The target is the molybdopterin synthase subunit MoaD from Halanaerobium.

Target sequence: MALKVKFYSLFRINLKSSGTEYELDNEITIAELIEKLDQEYDGYFTQKLLEEDRSISAGAIILVNGHNVLHLDQLETKISNQDIVTLFPPSAGG

Starting antibody Fv, with heavy and light chains each numbered sequentially: VH: QITLKESGPTLVKPTQTLTLTCTVSGFSLTSSAIHWIRQPPGKALEWLGVILSDDKKYYNAAFMSRLTITKDNSKNQVVLTMNNMDPVDTATYYCARIGRPPDYSGYWGQGTLVTVSS VL: DIQMTQSPSSLSASVGDRVTITCKASQDIVTSLAWYQQKPGKAPKLLIYDASSRATGVPDRFSGSGYGTDFTFTISSLQPEDIATYFCQQSFGIPLTFGQGTKLEIK

Computed backbone of the complex, before any changes:
Amino acid sequence: MALKVKFYSLFRINLKSSGTEYELDNEITIAELIEKLDQEYDGYFTQKLLEEDRSISAGAIILVNGHNVLHLDQLETKISNQDIVTLFPPSAGG
Amino acid sequence: QITLKESGPTLVKPTQTLTLTCTVSGFSLTSSAIHWIRQPPGKALEWLGVILSDDKKYYNAAFMSRLTITKDNSKNQVVLTMNNMDPVDTATYYCARIGRPPDYSGYWGQGTLVTVSS
Amino acid sequence: DIQMTQSPSSLSASVGDRVTITCKASQDIVTSLAWYQQKPGKAPKLLIYDASSRATGVPDRFSGSGYGTDFTFTISSLQPEDIATYFCQQSFGIPLTFGQGTKLEIK
Repeated sequence: MALKVKFYSLFRINLKSSGTEYELDNEITIAELIEKLDQEYDGYFTQKLLEEDRSISAGAIILVNGHNVLHLDQLETKISNQDIVTLFPPSAGG
Repeated sequence: QITLKESGPTLVKPTQTLTLTCTVSGFSLTSSAIHWIRQPPGKALEWLGVILSDDKKYYNAAFMSRLTITKDNSKNQVVLTMNNMDPVDTATYYCARIGRPPDYSGYWGQGTLVTVSS
Repeated sequence: DIQMTQSPSSLSASVGDRVTITCKASQDIVTSLAWYQQKPGKAPKLLIYDASSRATGVPDRFSGSGYGTDFTFTISSLQPEDIATYFCQQSFGIPLTFGQGTKLEIK
């Protein structure tokens, strides 16, 4: 069983991928997931999802099981295997 | 076992302040957000607000002027305070932990009916 | 606020029928849509999250689909215990908002 990560919009187009999966040993946070993705994708996810102060960028959407993390624990929202994370970058005009 | 339970008065007079307490068990308020939601009899659910694990709060703008959510992590309690109650505020009030690991089912309290009348 | 428009508002069907309920969001909410079942006097019960994923212990006859603004909830073969009100909820924005509900009755 695995953590599912879905890529939407420019993530899907630019990475030519609808997502990825990780088999986690332990519960992690959204912040830790972004770090794992950055290792795989050369920092691309931090660049699109986060500001320099590590807040979530305006227009970026991160869902955990369909719930926007803004009303969960934001970057400290905990995730594990079988969870579904959806990543949607800020739109560059659409 | 995760549980949430609402407690407080079931009858409130118009203009009075409602105070409801949500007592949680089986998880820590330092790692979970708690939502308050109400349902007037026979009507749709209305989201009131949320208090996050770090005490940040978001309120529904429709209620924001008279609504306060606080918590005490050591007592496992989240408190809803709603000023200037009116008969239209008669509803069943729920506290809930929505969409959080490790469960996918969400957890709602059983709800408490609050009647606002003279 | 994101408005959730649900149809139909009430529905009568026979045991074994396929039941379909729709929910439309006033803006793109991606997959941030849940379906709940609520029986009289009870708290809502989550059936479907993230538009199409079944919650733990929910029978296979319950399913959801959709993306963006148009979402569908289906009961493939209605059972007597499925008498309830069903409603959708978006978790994309603040405030969280709910559909007005569909009251399901069995003929």

All structures and changes in binding described here are computed predictions rather than experimental observations.

What happens when the first round changes light threonine 31 to arginine, in CDR-L1?

Predicted affinity decreases sharply, so the starting antibody remains the working design. Light Thr31 sits in faint contact with target Tyr8, Leu63, Gly66 and Thr86. With arginine there, the complex cannot be modelled reliably, leaving the new contacts unknown. A long, charged side chain may simply not fit where the small threonine lies so near the target.

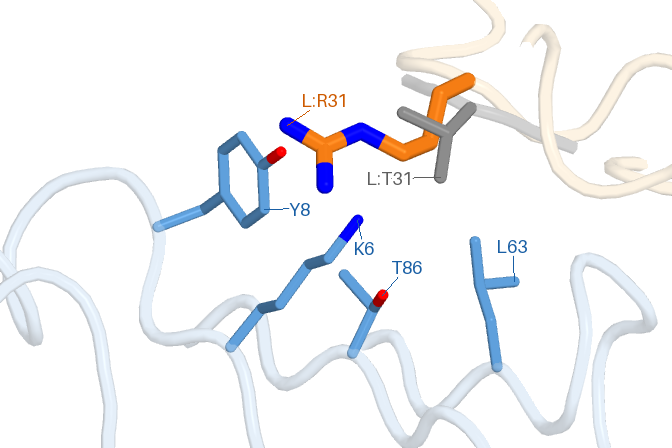
Light threonine 31 to arginine is overlaid on the earlier pose, with the old side chain gray, the new one orange, and target Lys6, Tyr8, Leu63 and Thr86 blue. Dashes in these pictures mark polar contacts in a single prediction; a bond that most other predictions lack is treated as absent in the text.

How does CDR-L3 respond to changing light phenylalanine 92 to leucine and light isoleucine 94 to serine?

The pair increases predicted affinity, and both mutations enter the working design. Light Leu92 keeps the packing against target Ile61 and the backbone hydrogen bond to target Asn68. Light Ser94 only grazes target His71, where isoleucine packed, and heavy Leu52 also loses its packing on that histidine. Leucine may fit the aliphatic Ile61 more comfortably than a ring does, but the contacts do not explain the gain, and neither mutation can be credited alone.

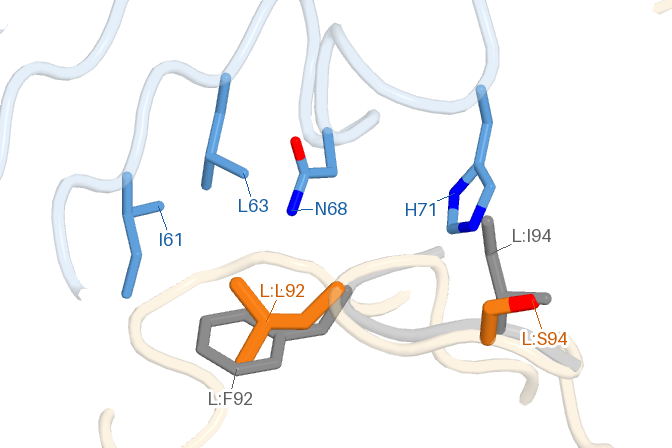
Light phenylalanine 92 to leucine and isoleucine 94 to serine appear with target Ile61, Leu63, Asn68 and His71.

What about a framework mutation, light tyrosine 49 to aspartate?

A large decrease in predicted affinity follows, and tyrosine stays. Its ring rests against target Asn65, whereas the aspartate variant has no dependable modelled placement. The shorter side chain probably gives up that broad surface, and it puts a second negative charge beside light Asp50, which may add to the cost.

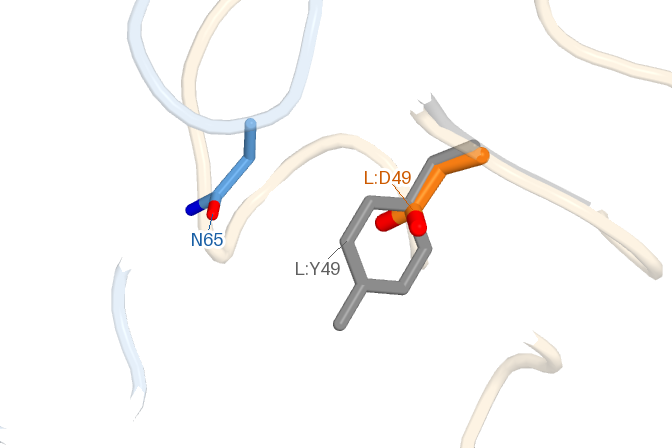
Light tyrosine 49 to aspartate is superimposed on the earlier pose beside target Asn65.

What comes of pairing heavy isoleucine 98 to phenylalanine, in CDR-H3, with light valine 30 to isoleucine, in CDR-L1?

Predicted affinity increases, and both are carried forward. Heavy Ile98 packs against target His67 and Leu72; phenylalanine keeps the His67 contact, while heavy Ala33 takes up Leu72. Light residue 30 stays against target Phe88 and trades target Tyr8 for Ile61. The larger nonpolar side chains plausibly fill these patches more snugly, although this round cannot separate their contributions.

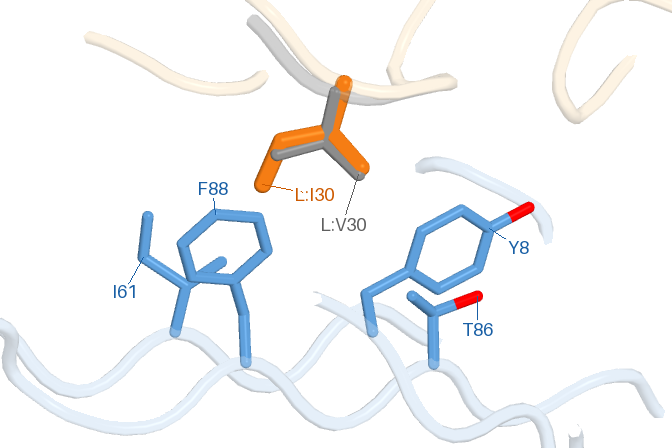
Light valine 30 to isoleucine is shown among target Tyr8, Ile61, Thr86 and Phe88.

Suppose a round combines heavy phenylalanine 98 to serine with light glycine 93 to asparagine, in CDR-L3?

Predicted affinity decreases steeply, and neither is kept. Heavy Ser98 still meets target His67, and light Asn93, like glycine, only brushes target His71. Heavy Leu52 gains packing on target His71 and Leu72, but the backbone of light Ser91 loses its hydrogen bond to His71. Removing the aromatic surface could be costly, as could replacing a glycine whose flexibility may help shape CDR-L3.

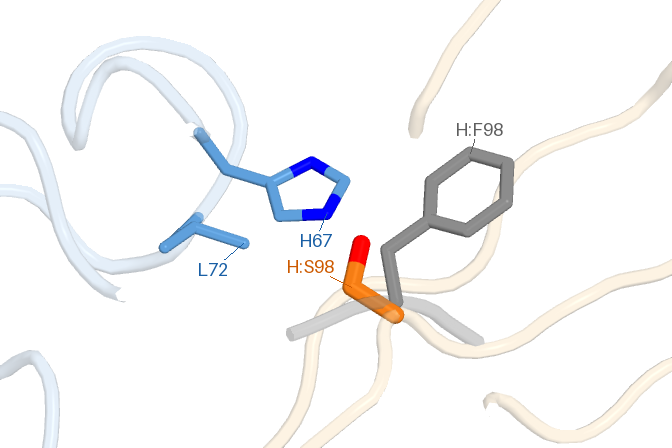
Heavy phenylalanine 98 to serine is drawn with target His67 and Leu72.

And if heavy phenylalanine 98 to serine comes with light aspartate 50 to valine, in CDR-L2?

This combination also greatly decreases predicted affinity, leaving the working design unchanged. Light Asp50 forms a salt bridge with target Lys6 and lies against target Asn65 and Gly66. Valine packs against target Asn65 and Ile84 but offers the lysine no countercharge. Meanwhile, heavy Ser98 hardly reaches target His67, and heavy His35 loses a hydrogen bond to the backbone of target His71. Losses on both chains probably contribute.

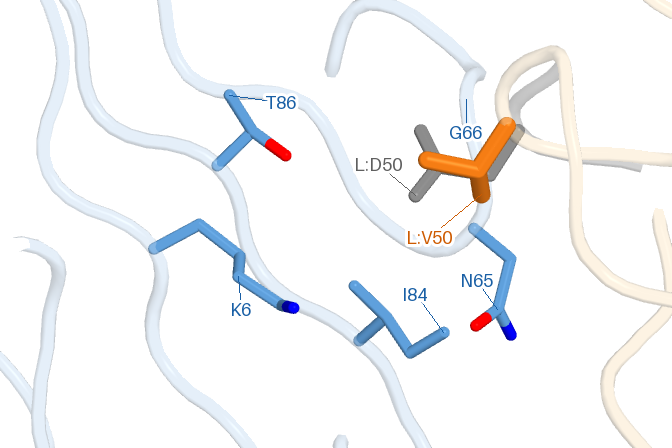
Light aspartate 50 to valine appears with target Lys6, Asn65, Gly66, Ile84 and Thr86.

Where does heavy leucine 52 to arginine, in CDR-H2, lead when joined by light glycine 93 to asparagine?

It leads to a decrease in predicted affinity, and both are dropped. Heavy Leu52 only skims the target stretch from Leu70 to Gln74. Arginine hydrogen-bonds to the Leu70 backbone and packs against Leu72 and Gln74 there. Light Asn93 remains marginal, while light Ser94 gains hydrogen bonding to target His71. These added contacts do not explain the decrease, though stripping water from a charged group can cost more than new bonds repay.

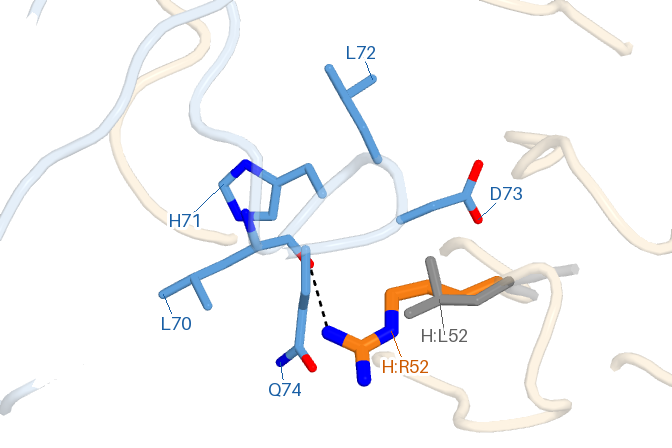
Heavy leucine 52 to arginine is shown along target Leu70, His71, Leu72, Asp73 and Gln74.

What is the effect of light serine 32 to histidine, in CDR-L1, together with light serine 94 to methionine?

Predicted affinity decreases greatly, and the working design keeps both serines. Light Ser32 nestles against target Leu63 and hydrogen-bonds to the backbone of target Gly66, while light Ser94 makes only slight contact with target His71. The variant yields no trustworthy structure of the complex. A histidine ring may be too bulky for the close fit at light position 32, but the methionine cannot be ruled out as a cause.

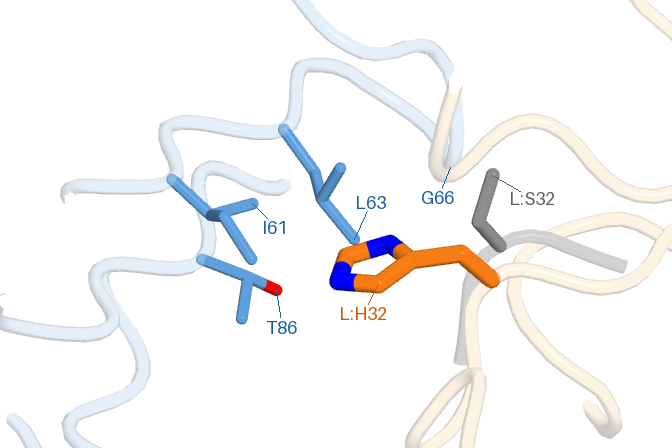
Light serine 32 to histidine is laid over the earlier pose with target Ile61, Leu63, Gly66 and Thr86.

How do light leucine 92 to tryptophan and light leucine 96 to asparagine fare together in CDR-L3?

Both leucines remain, because predicted affinity decreases. Light Trp92 extends beyond target Ile61 to Leu63 and Phe88, but light Ile30 loses its own contact with Ile61. Light Asn96 replaces packing on target His71 with a hydrogen bond. Heavy Val50, Leu52 and Tyr58 close in on that histidine, while its bond to the light Ser91 backbone disappears. Tryptophan may crowd a neighbor, or His71 may prefer a nonpolar partner.

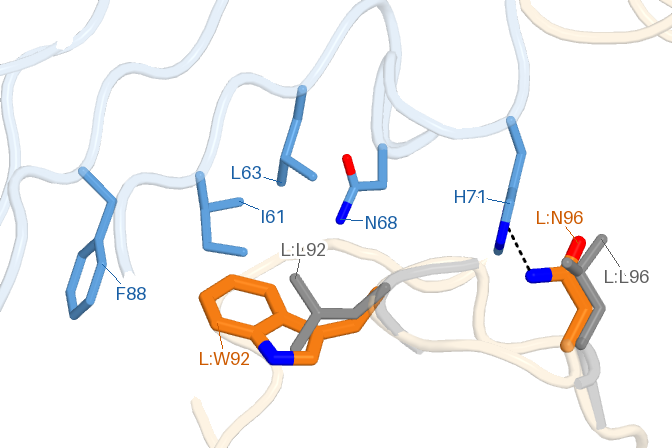
Light leucine 92 to tryptophan and leucine 96 to asparagine are shown with target Ile61, Leu63, Asn68, His71 and Phe88.

What if the same positions instead take light leucine 92 to serine and light leucine 96 to histidine?

Again predicted affinity decreases, and the pair is set aside. Light Ser92 retains the backbone hydrogen bond to target Asn68 but no longer covers target Ile61. Light His96 both rests against and hydrogen-bonds to target His71, which gains contact with heavy Trp47, Val50 and Leu52 yet loses the light Ser91 backbone bond. Uncovering Ile61 may be costly, and a polar partner at light position 96 may change how His71 sits.

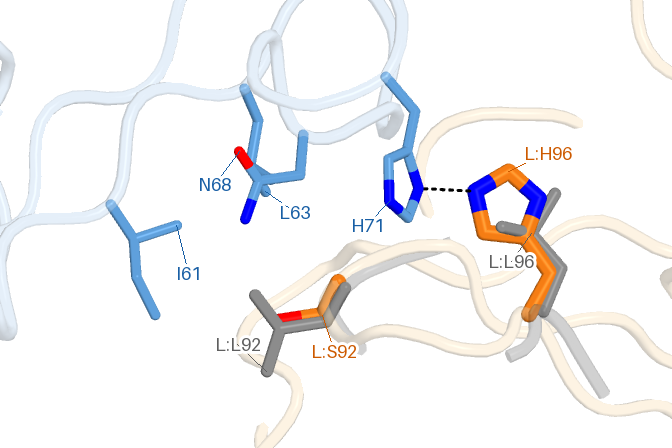
Light leucine 92 to serine and leucine 96 to histidine appear beside target Ile61, Leu63, Asn68 and His71.

What does heavy proline 101 to lysine do in CDR-H3?

Predicted affinity holds about steady, so proline stays in the working design. Proline lies against target Asp83, whereas lysine hydrogen-bonds to it through its own backbone. No salt bridge appears despite the opposite charges, which suggests that one modest contact is simply exchanged for another.

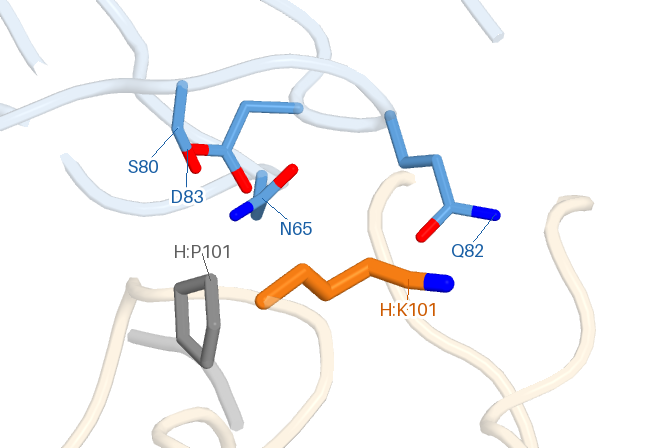
Heavy proline 101 to lysine is drawn near target Asn65, Ser80, Gln82 and Asp83.

How does heavy tyrosine 58 to phenylalanine, in CDR-H2, turn out?

This single mutation increases predicted affinity and joins the working design. Removing the hydroxyl ends a hydrogen bond to target Gln74, leaving a ring that just brushes target Leu70 and Gln74. The contacts alone do not account for the gain. Possibly the bond is worth little, since water can satisfy both of its partners.

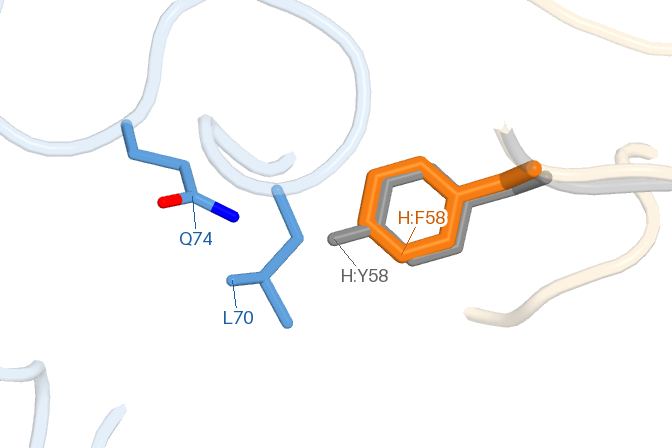
Heavy tyrosine 58 to phenylalanine is shown with target Leu70 and Gln74.

What follows from light leucine 92 to threonine on its own?

A decrease in predicted affinity follows, and leucine is retained. Threonine preserves both the contact with target Ile61 and the backbone hydrogen bond to target Asn68, and light Ser91 gains a hydrogen bond to target His71. No lost contact explains the result, but a shorter, partly polar side chain probably covers the nonpolar Ile61 less well.

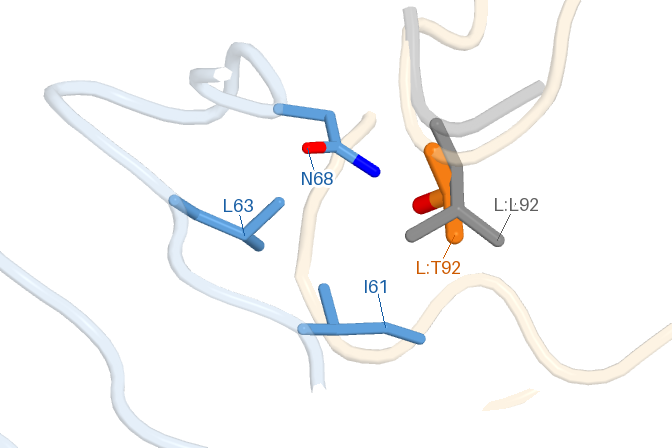
Light leucine 92 to threonine appears with target Ile61, Leu63 and Asn68.

What about heavy valine 50 to glutamate, in CDR-H2?

The mutation decreases predicted affinity and is discarded. Valine scarcely meets target His71, whereas glutamate presses against it and forms a hydrogen bond. That histidine also swaps its bond to the light Ser91 backbone for one to the light Gly93 backbone. Burying a charge in this enclosed spot, or shifting the histidine, may outweigh the new bond.

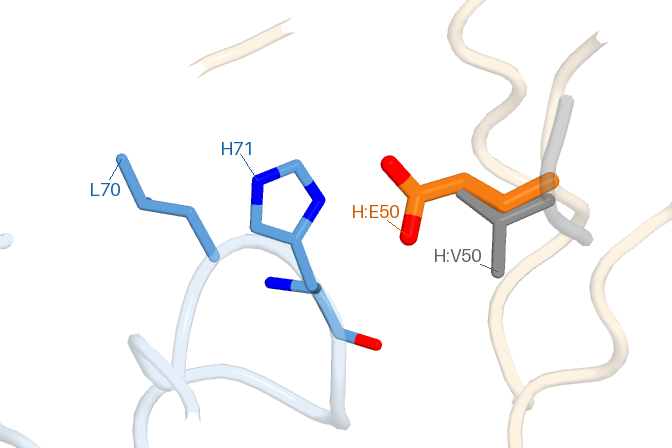
Heavy valine 50 to glutamate is drawn beside target Leu70 and His71.

What does heavy phenylalanine 98 to serine do by itself?

Predicted affinity decreases, so phenylalanine stays. The ring's packing against target His67 gives way to faint contact with target His67 and Leu72, and heavy His35 no longer rests against target His71. Heavy Leu52 picks up target Leu72, and heavy Tyr104 bonds to the backbones of target Gln82 and Asp83, apparently without making up for the ring. The decrease is milder than in the paired rounds, hinting that their light-chain mutations carry costs of their own, although the working design has changed since.

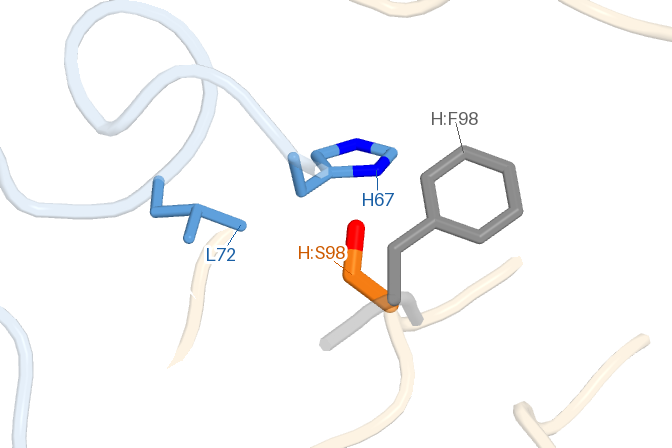
Heavy phenylalanine 98 to serine is shown next to target His67 and Leu72.

And what of heavy tyrosine 104 to threonine, in CDR-H3, with light aspartate 50 to glutamine?

The result is a large decrease in predicted affinity, and neither is adopted. Heavy Tyr104 only skirts target Asn65, Gln82 and Asp83, and threonine makes no lasting contact. Light Gln50 keeps aspartate's contacts with target Asn65 and Gly66, adds packing against target Ile84 and hydrogen-bonds to target Thr86, but the salt bridge to target Lys6 is gone. The heavy chain also gains packing against target Leu72 and Gln82. The missing charge is a plausible cause, consistent with the valine round, though neither round isolates it.

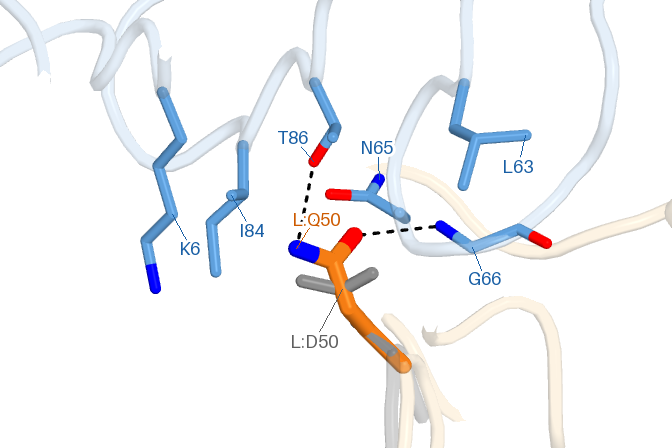
Light aspartate 50 to glutamine appears among target Lys6, Leu63, Asn65, Gly66, Ile84 and Thr86.

Which design comes out best overall?

It carries heavy tyrosine 58 to phenylalanine and isoleucine 98 to phenylalanine, with light valine 30 to isoleucine, phenylalanine 92 to leucine and isoleucine 94 to serine. Predicted affinity increases greatly over the start, and the interface is modelled with confidence.

Final sequence: VH: QITLKESGPTLVKPTQTLTLTCTVSGFSLTSSAIHWIRQPPGKALEWLGVILSDDKKFYNAAFMSRLTITKDNSKNQVVLTMNNMDPVDTATYYCARFGRPPDYSGYWGQGTLVTVSS VL: DIQMTQSPSSLSASVGDRVTITCKASQDIITSLAWYQQKPGKAPKLLIYDASSRATGVPDRFSGSGYGTDFTFTISSLQPEDIATYFCQQSLGSPLTFGQGTKLEIK

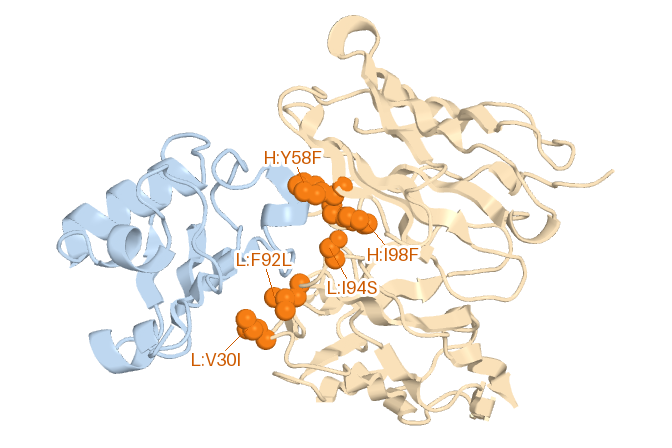
The whole final complex shows the target in pale blue, the antibody in pale orange, and the side chains that differ from the start as orange spheres.

What does this target want from a binder?

The predictions favor well-fitted nonpolar side chains: light Ile30 and Leu92 against target Ile61, with Ile30 also on target Phe88, and the ring of heavy Phe98 against target His67. They favor keeping light Tyr49 against target Asn65, a small light Ser32 bonded to the target Gly66 backbone, and a negative light Asp50 facing target Lys6, though the last two rest on paired mutations. Target His71 appears best held by heavy His35, light Leu96 and the light Ser91 backbone. At heavy position 58, phenylalanine is preferred to tyrosine.

The predictions weigh against bulky replacements at light positions 31 and 32, small polar ones at light 92 and heavy 98, and new charged or polar side chains around target His71, even when these add hydrogen bonds.